User: Which surface of the target does this nanobody cover? The target is a VOC family protein from Actinomycetes.

Target: MIGCLYTVVIDCPVPGELAGFYEKLLSLSRQEDAGDFIVLQNAAGTPVVAFQRVENFRAPRWTDSARPPQMHIDVMVADLNVAEEQVLALGATLLDGSDKPIGYRVYEDPVGHPFCLITPEEA

Starting nanobody: QVQLQESGGGLVQAGGSLRLSCAASGSIRYIFIMGWYRQAPGKQRELVAAIYSNGGTEYANSVKGRFTISRDNAANTVYLQMNSLKPEDTAVYYCNVRAELPGKRPKAYWGQGTQVTVSS

Computed backbone of the complex, before any changes:
């Protein structure tokens, strides 16, 4: 064993604002109210994702080969239509929608990082 | 295979309570979401409540404050406590489990449905 996972870190211009989006999206809570590095944890107190202030932040662009996204989060949801309405109300933007009622849909968070809402196919 | 054993439906007077349960069994590696959906005649199936593996819960607006979802992780069982029932809650209620079996991608599994009827 080399080490244990602490968090996945997301770069952003304002950690407190972006952390607020993910608190609601993932039902997490922050360890600290403010700062240049904010960690979100689950109900057991385990770190999940963190937000780091970066000066001169430049968002990735889903279709831009000069600044393509490198990583994204998949969020499994109970209903794609219900979840889409909720994430759009939180400030997400739909990037690529499936015509199908199941599978995945691609969004960007308020600062431009991609994430997917997903639901598995029926058995 | 995954088997879902639902129970707890039936006939109840308005203002009454029912508790639904659904136990998932089989060779399950991980359960991501357990939930309840309902379908009244002539209507589309709608999410009623879901509980996520991280403990987070989600409720339809029409049932908030009246229904409570919970789970027993050791028993792979989800419960729906339905209080202050209204005739509008009359529907077939379906348990749904989003689960991963060994060597397979996650899938959604549905129960057979249980009738809930709320009389005036």

Model: It covers a strand end and loop, Met76 to Ala78, and the C-terminal tail, Thr119 to Ala123. Numbering is sequential along each chain, without an antibody scheme. All structures and binding changes here are computed predictions, not observations.

User: Each round mutates the reference, the best nanobody so far. Tell me plainly whether p.Ile33Tyr, p.Gly56Leu and p.Arg98Phe together help or harm binding.

Model: They harm predicted binding badly, leaving no reliable pose. In the reference, CDR1's Ile33 packs against target Met76, Val77 and Ala78, while CDR3's Arg98 hydrogen-bonds to that loop's backbone and Thr119. Rings may fit poorly here, but blame can't be apportioned.

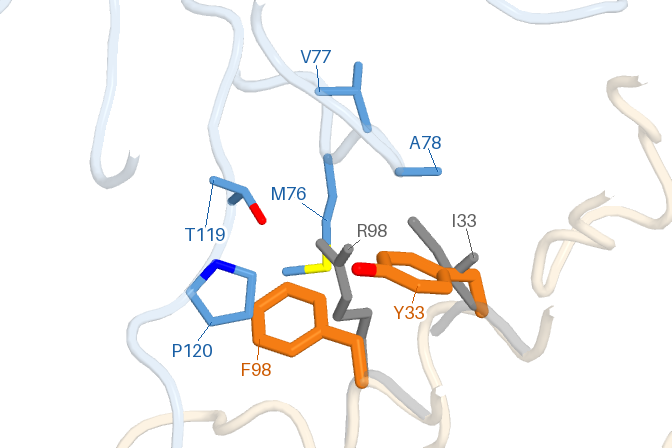
Mutations p.Arg98Phe and p.Ile33Tyr, overlaid on the earlier pose near Met76 to Ala78, with old side chains gray, new ones orange and target residues blue. Each close-up shows one of several predicted models, with close polar atoms joined by dashes; the text follows the consensus of the predictions, so the two can differ.

User: Would p.Ala50Val hurt the binder's grip?

Model: Yes, it is predicted to weaken binding. Ala50, in CDR2, just grazes target Ala78, and valine yields no dependable pose. There may be little room beyond a methyl group.

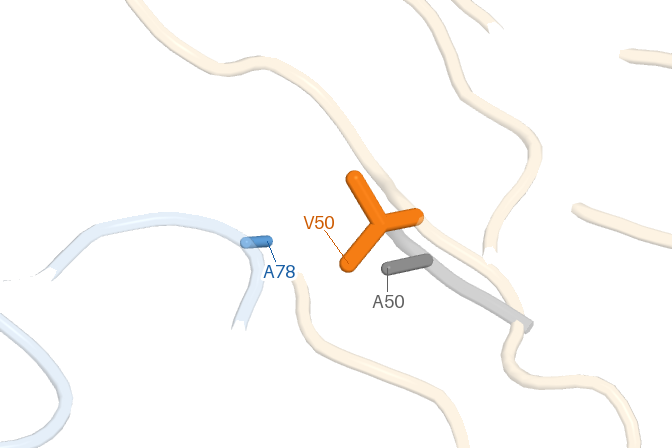
Mutation p.Ala50Val beside target Ala78.

User: Are p.Tyr52Trp, p.Pro106Tyr and p.Lys107Ala together likely to strengthen binding?

Model: No, they probably weaken it, and the modelled pose is uncertain. They replace Tyr52, which hydrogen-bonds to target Ala78's backbone, Pro106, which rests on target Met76 and Pro120, and Lys107, which salt-bridges target Glu121. Any could matter.

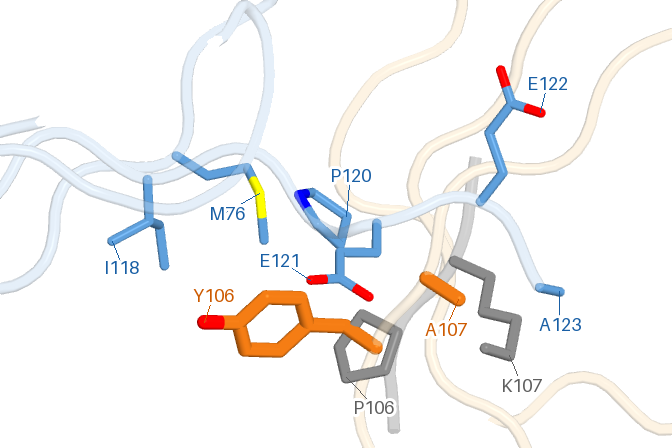
Mutations p.Lys107Ala and p.Pro106Tyr near target Met76, Pro120 and Glu121.

User: Would ordering p.Pro106Ala give me a better binder?

Model: Yes, a better one by prediction, and it becomes the reference. Alanine only brushes target Met76 and Pro120, where proline packed, but binder Arg98 gains packing on Met76. A smaller residue in this CDR3 position may let its neighbor settle in.

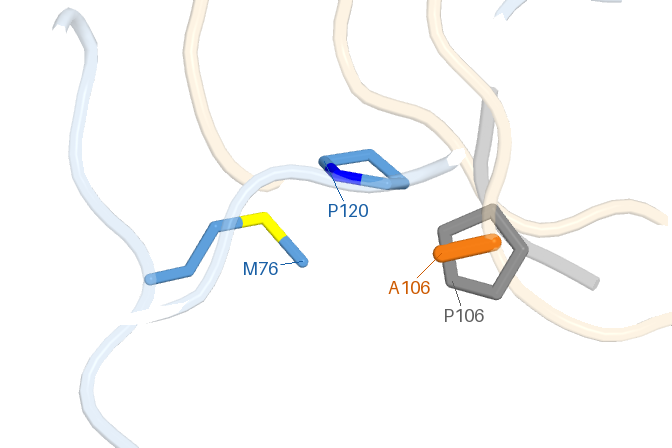
Mutation p.Pro106Ala with target Met76 and Pro120.

User: Does p.Ala50Leu help or harm?

Model: It does great harm in the prediction. Alanine's light touch on target Ala78 gives way to an unresolved pose, which suggests crowding, as with valine.

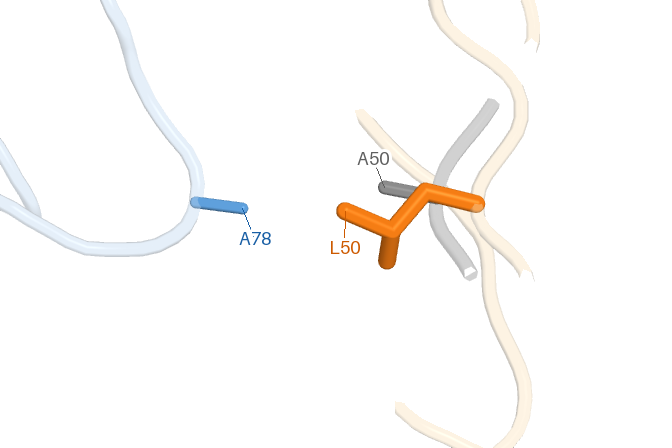
Mutation p.Ala50Leu next to target Ala78.

User: Would combining p.Ala106Phe, p.Lys107Asn and p.Ala108Arg hurt the grip?

Model: Yes, predicted binding falls sharply, with no trustworthy pose. This CDR3 stretch follows the target's tail: Lys107 packs on target Ala123, and Ala108 pairs backbone to backbone with target Glu121 and Ala123. Added bulk could disrupt that pairing, though no single mutation is isolated.

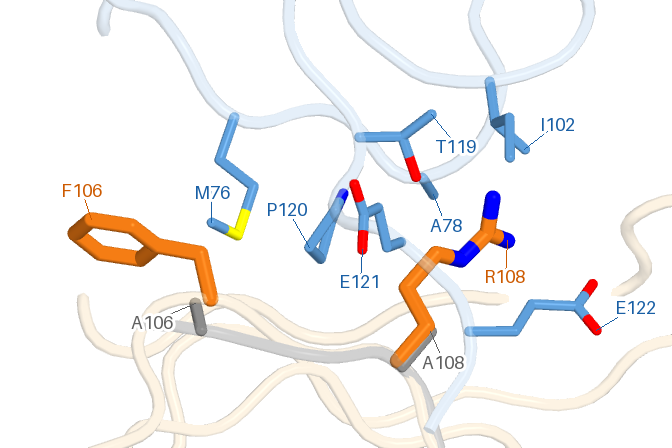
Mutations p.Ala108Arg and p.Ala106Phe, overlaid on the earlier pose near target Met76 and Thr119 to Glu122.

User: Is the set p.Phe32Asp, p.Ile33Val and p.Tyr52Trp likely to strengthen binding?

Model: No, it probably weakens it greatly, and the model finds no convincing pose. Phe32 and Ile33 cover target Met76, and Tyr52 lies against target Val77. Adding charge and trimming carbon beside a greasy methionine could be costly, as could tryptophan's size.

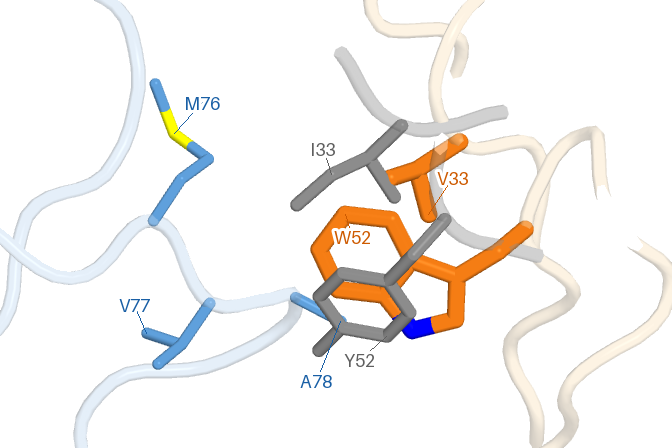
Mutations p.Tyr52Trp and p.Ile33Val around target Met76, Val77 and Ala78.

User: Would ordering p.Asn54Phe get me a better binder?

Model: No, a worse one is predicted. Asn54, in CDR2, skims target Leu26 and Ser27, while phenylalanine skims only Ser27. The ring gains no real packing, though such faint contacts explain little.

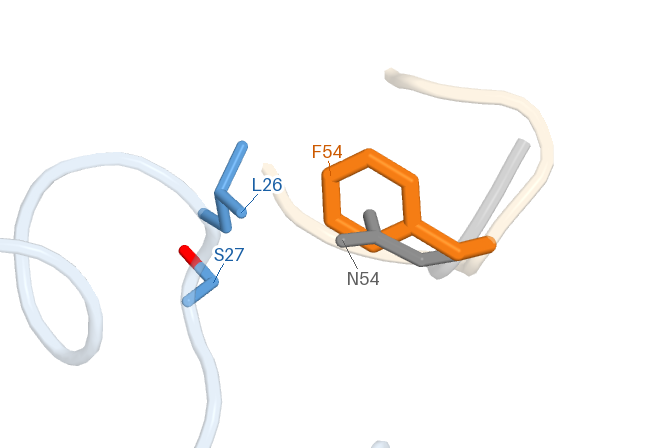
Mutation p.Asn54Phe near target Leu26 and Ser27.

User: Tell me plainly whether p.Ala106Leu helps or harms.

Model: It harms predicted binding. Leucine restores packing on target Met76 and Pro120, but binder Arg98 loses its own contact with Met76. Proline showed the same pattern, so the two binder positions seem to compete for space.

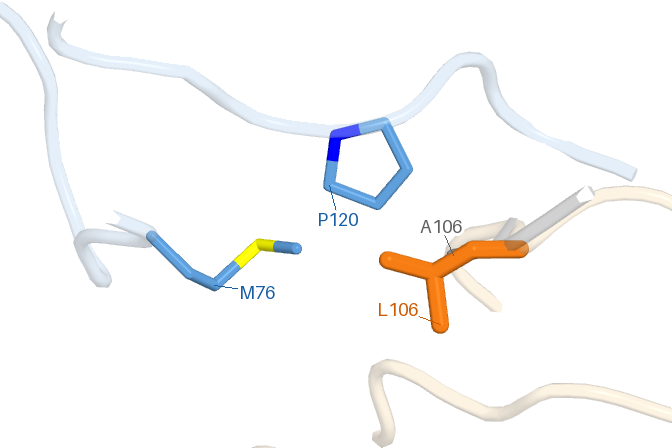
Mutation p.Ala106Leu with target Met76 and Pro120.

User: Would p.Arg98Val loosen the grip?

Model: Yes, severely, according to the model, which can no longer place the binder confidently. Arginine lies across target Met76, Ala78 and Pro120 and hydrogen-bonds to the loop's backbone. Short, branched valine probably can't span that patch.

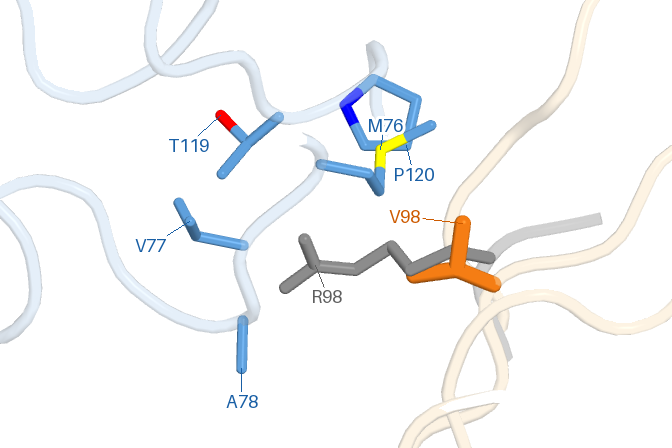
Mutation p.Arg98Val amid target Met76 to Ala78, Thr119 and Pro120.

User: Are p.Ile33Val, p.Ala50Arg and p.Arg98Ile together likely to strengthen binding?

Model: No, expect much weaker binding and no settled pose. All three positions face target Ala78. Two side chains shorten while the seemingly cramped position 50 grows, and their effects can't be separated.

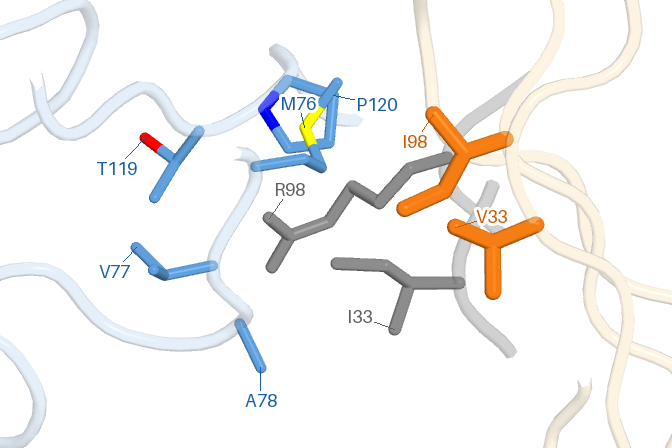
Mutations p.Arg98Ile and p.Ile33Val near target Met76 to Ala78 and Pro120.

User: Would ordering p.Tyr52Phe with p.Asn54Gly and p.Gly55Arg give me a better binder?

Model: No, the prediction is a worse binder. Without a hydroxyl, Phe52 loses the hydrogen bond to target Ala78 and meets the loop only lightly. Neither Gly54 nor Arg55 makes steady target contact. Moving a glycine might also reshape CDR2, so the cause stays open.

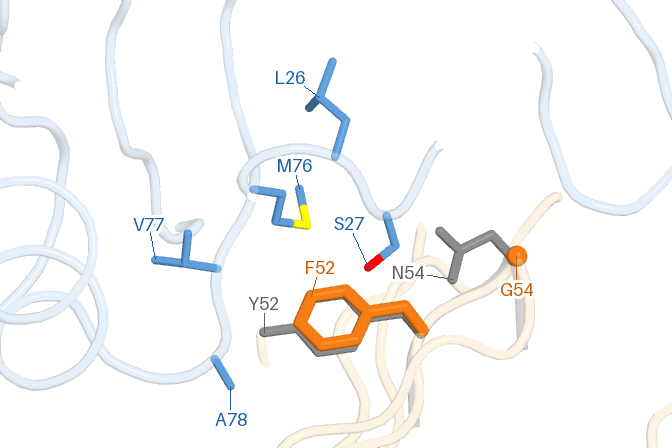
Mutations p.Tyr52Phe and p.Asn54Gly with target Leu26, Ser27 and Met76 to Ala78.

User: Does p.Arg98Met help or harm?

Model: It helps predicted binding and becomes the reference. Methionine keeps the packing on target Met76, Ala78 and Pro120 while giving up arginine's hydrogen bonds to the loop. Given valine's result, a long, flexible side chain seems to be what counts, and methionine may supply it without the cost of burying a charge.

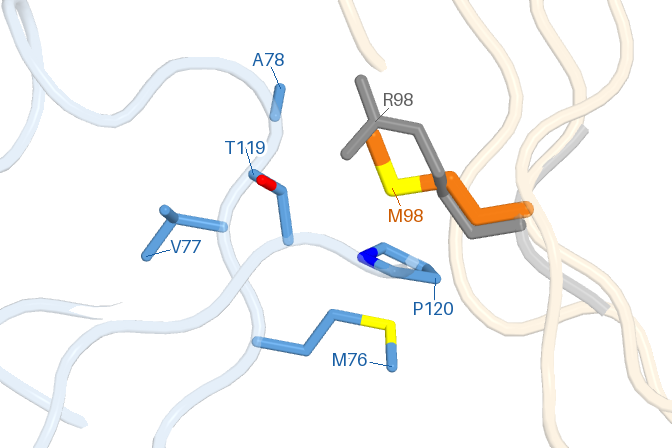
Mutation p.Arg98Met amid target Met76 to Ala78, Thr119 and Pro120.

User: Would p.Phe32Tyr, p.Tyr52Phe and p.Glu58Gln together hurt the grip?

Model: No, they are predicted to improve it, and all three enter the reference. Tyr32 still packs on target Met76, and Phe52 again gives up the bond to target Ala78. In CDR2, Gln58 hydrogen-bonds to Gln86 on a target helix, which glutamate only grazed. This round can't single out a cause.

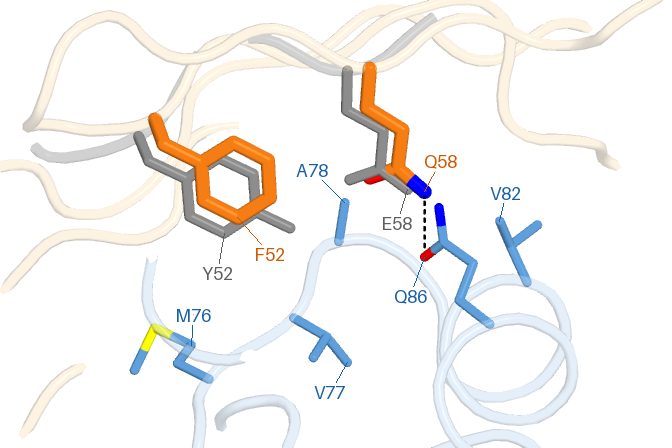
Mutations p.Tyr52Phe and p.Glu58Gln near target Met76 to Ala78, Val82 and Gln86.

User: Is p.Lys107Val likely to strengthen binding?

Model: No, it probably weakens it. Both residues pack on target Ala123, so the contacts don't explain the loss. Lysine's positive charge may suit the acidic tail even without a steady salt bridge.

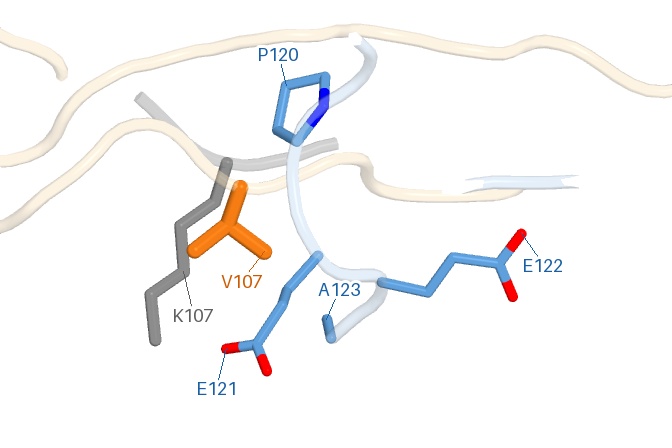
Mutation p.Lys107Val along target Pro120 to Ala123.

User: Would ordering p.Gln58Glu give me a better binder?

Model: No, a roughly equivalent one by prediction, so Gln58 stays. Glutamate now also hydrogen-bonds to target Gln86. The earlier gain therefore probably owes more to binder Tyr32, Phe52 or both.

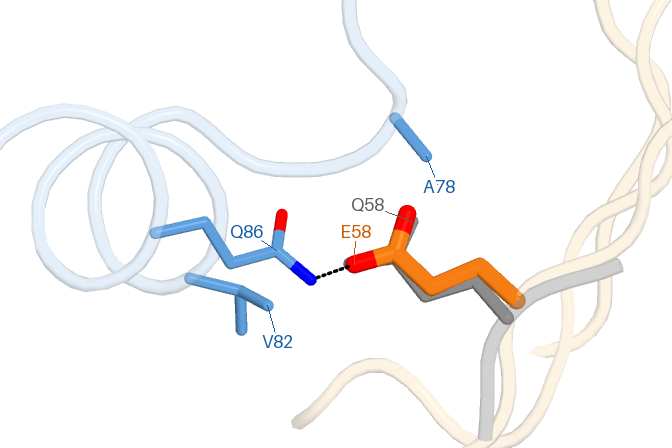
Mutation p.Gln58Glu with target Ala78, Val82 and Gln86.

User: Tell me whether p.Ile33Gln, p.Met98Asn and p.Ala108Met together help or harm.

Model: They harm predicted binding heavily, and no credible pose emerges. Polar amides replace two hydrophobic side chains covering target Met76 and Ala78, while position 108 grows where its backbone pairs with the tail. Each could contribute.

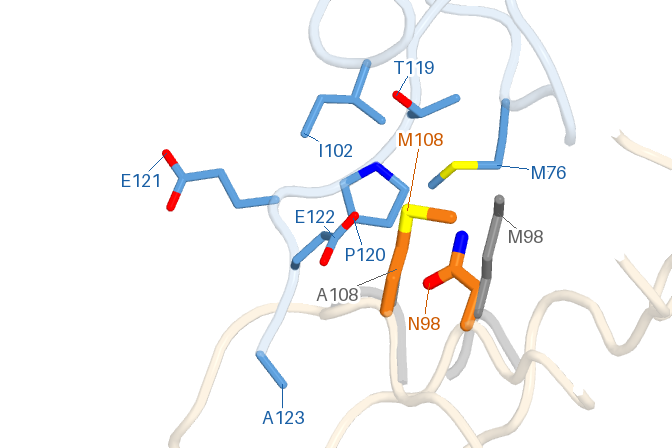
Mutations p.Ala108Met and p.Met98Asn near target Met76 and Thr119 to Ala123.

User: Would p.Ala50Val hurt the grip of the current reference?

Model: Yes, predicted binding weakens. Valine does pack on target Ala78 this time, but two framework contacts vanish: binder Leu47's packing on target Asp79 and binder Trp110's hydrogen bond to target Glu122. The extra bulk may nudge the whole nanobody out of position.

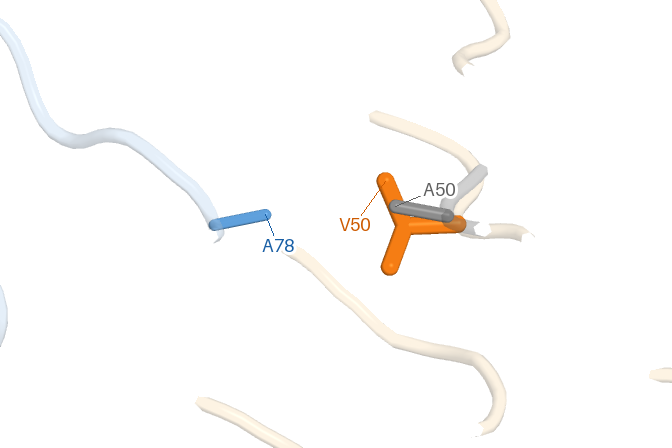
Mutation p.Ala50Val with target Ala78.

User: Which design comes out best overall?

Model: The one carrying p.Phe32Tyr, p.Tyr52Phe, p.Glu58Gln, p.Arg98Met and p.Pro106Ala. It is predicted to bind far better than the starting nanobody, with a confidently modelled interface.

Final nanobody: QVQLQESGGGLVQAGGSLRLSCAASGSIRYIYIMGWYRQAPGKQRELVAAIFSNGGTQYANSVKGRFTISRDNAANTVYLQMNSLKPEDTAVYYCNVMAELPGKRAKAYWGQGTQVTVSS

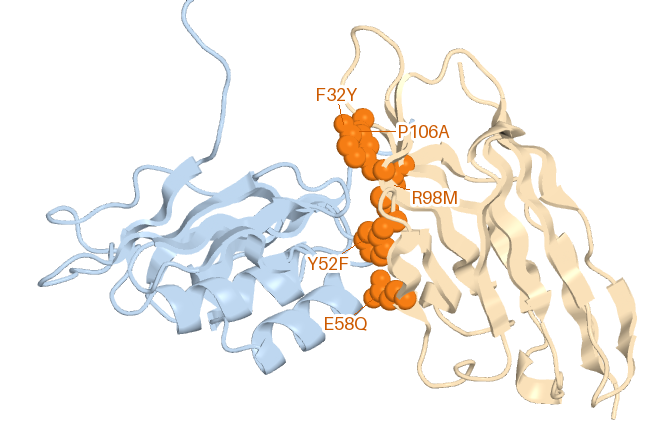
The whole final complex, with the target pale blue, the binder pale orange and side chains that differ from the start as orange spheres.

User: What does this target want from a binder?

Model: The predictions favor hydrophobic cover for target Met76, Val77, Ala78 and Pro120. On the binder, that means long, unbranched Met98, with small Ala106 leaving it room, alongside Ile33 and an aromatic at 32, though those two are never varied alone. Framework Tyr37 hydrogen-bonds to target Ala78's backbone, and binder Leu47 packs beside it.

The target's tail is held by binder Ala108's backbone pairing, with Tyr109 and Trp110 alongside and lysine preferred over valine at 107. Binder position 58 can reach target Gln86 with either glutamine or glutamate.

The predictions disfavor enlarging binder Ala50 or Ala106, a short branched residue at 98, and phenylalanine at 54. Added packing at one position can cost contacts elsewhere, so judge each side chain by how the whole interface fits.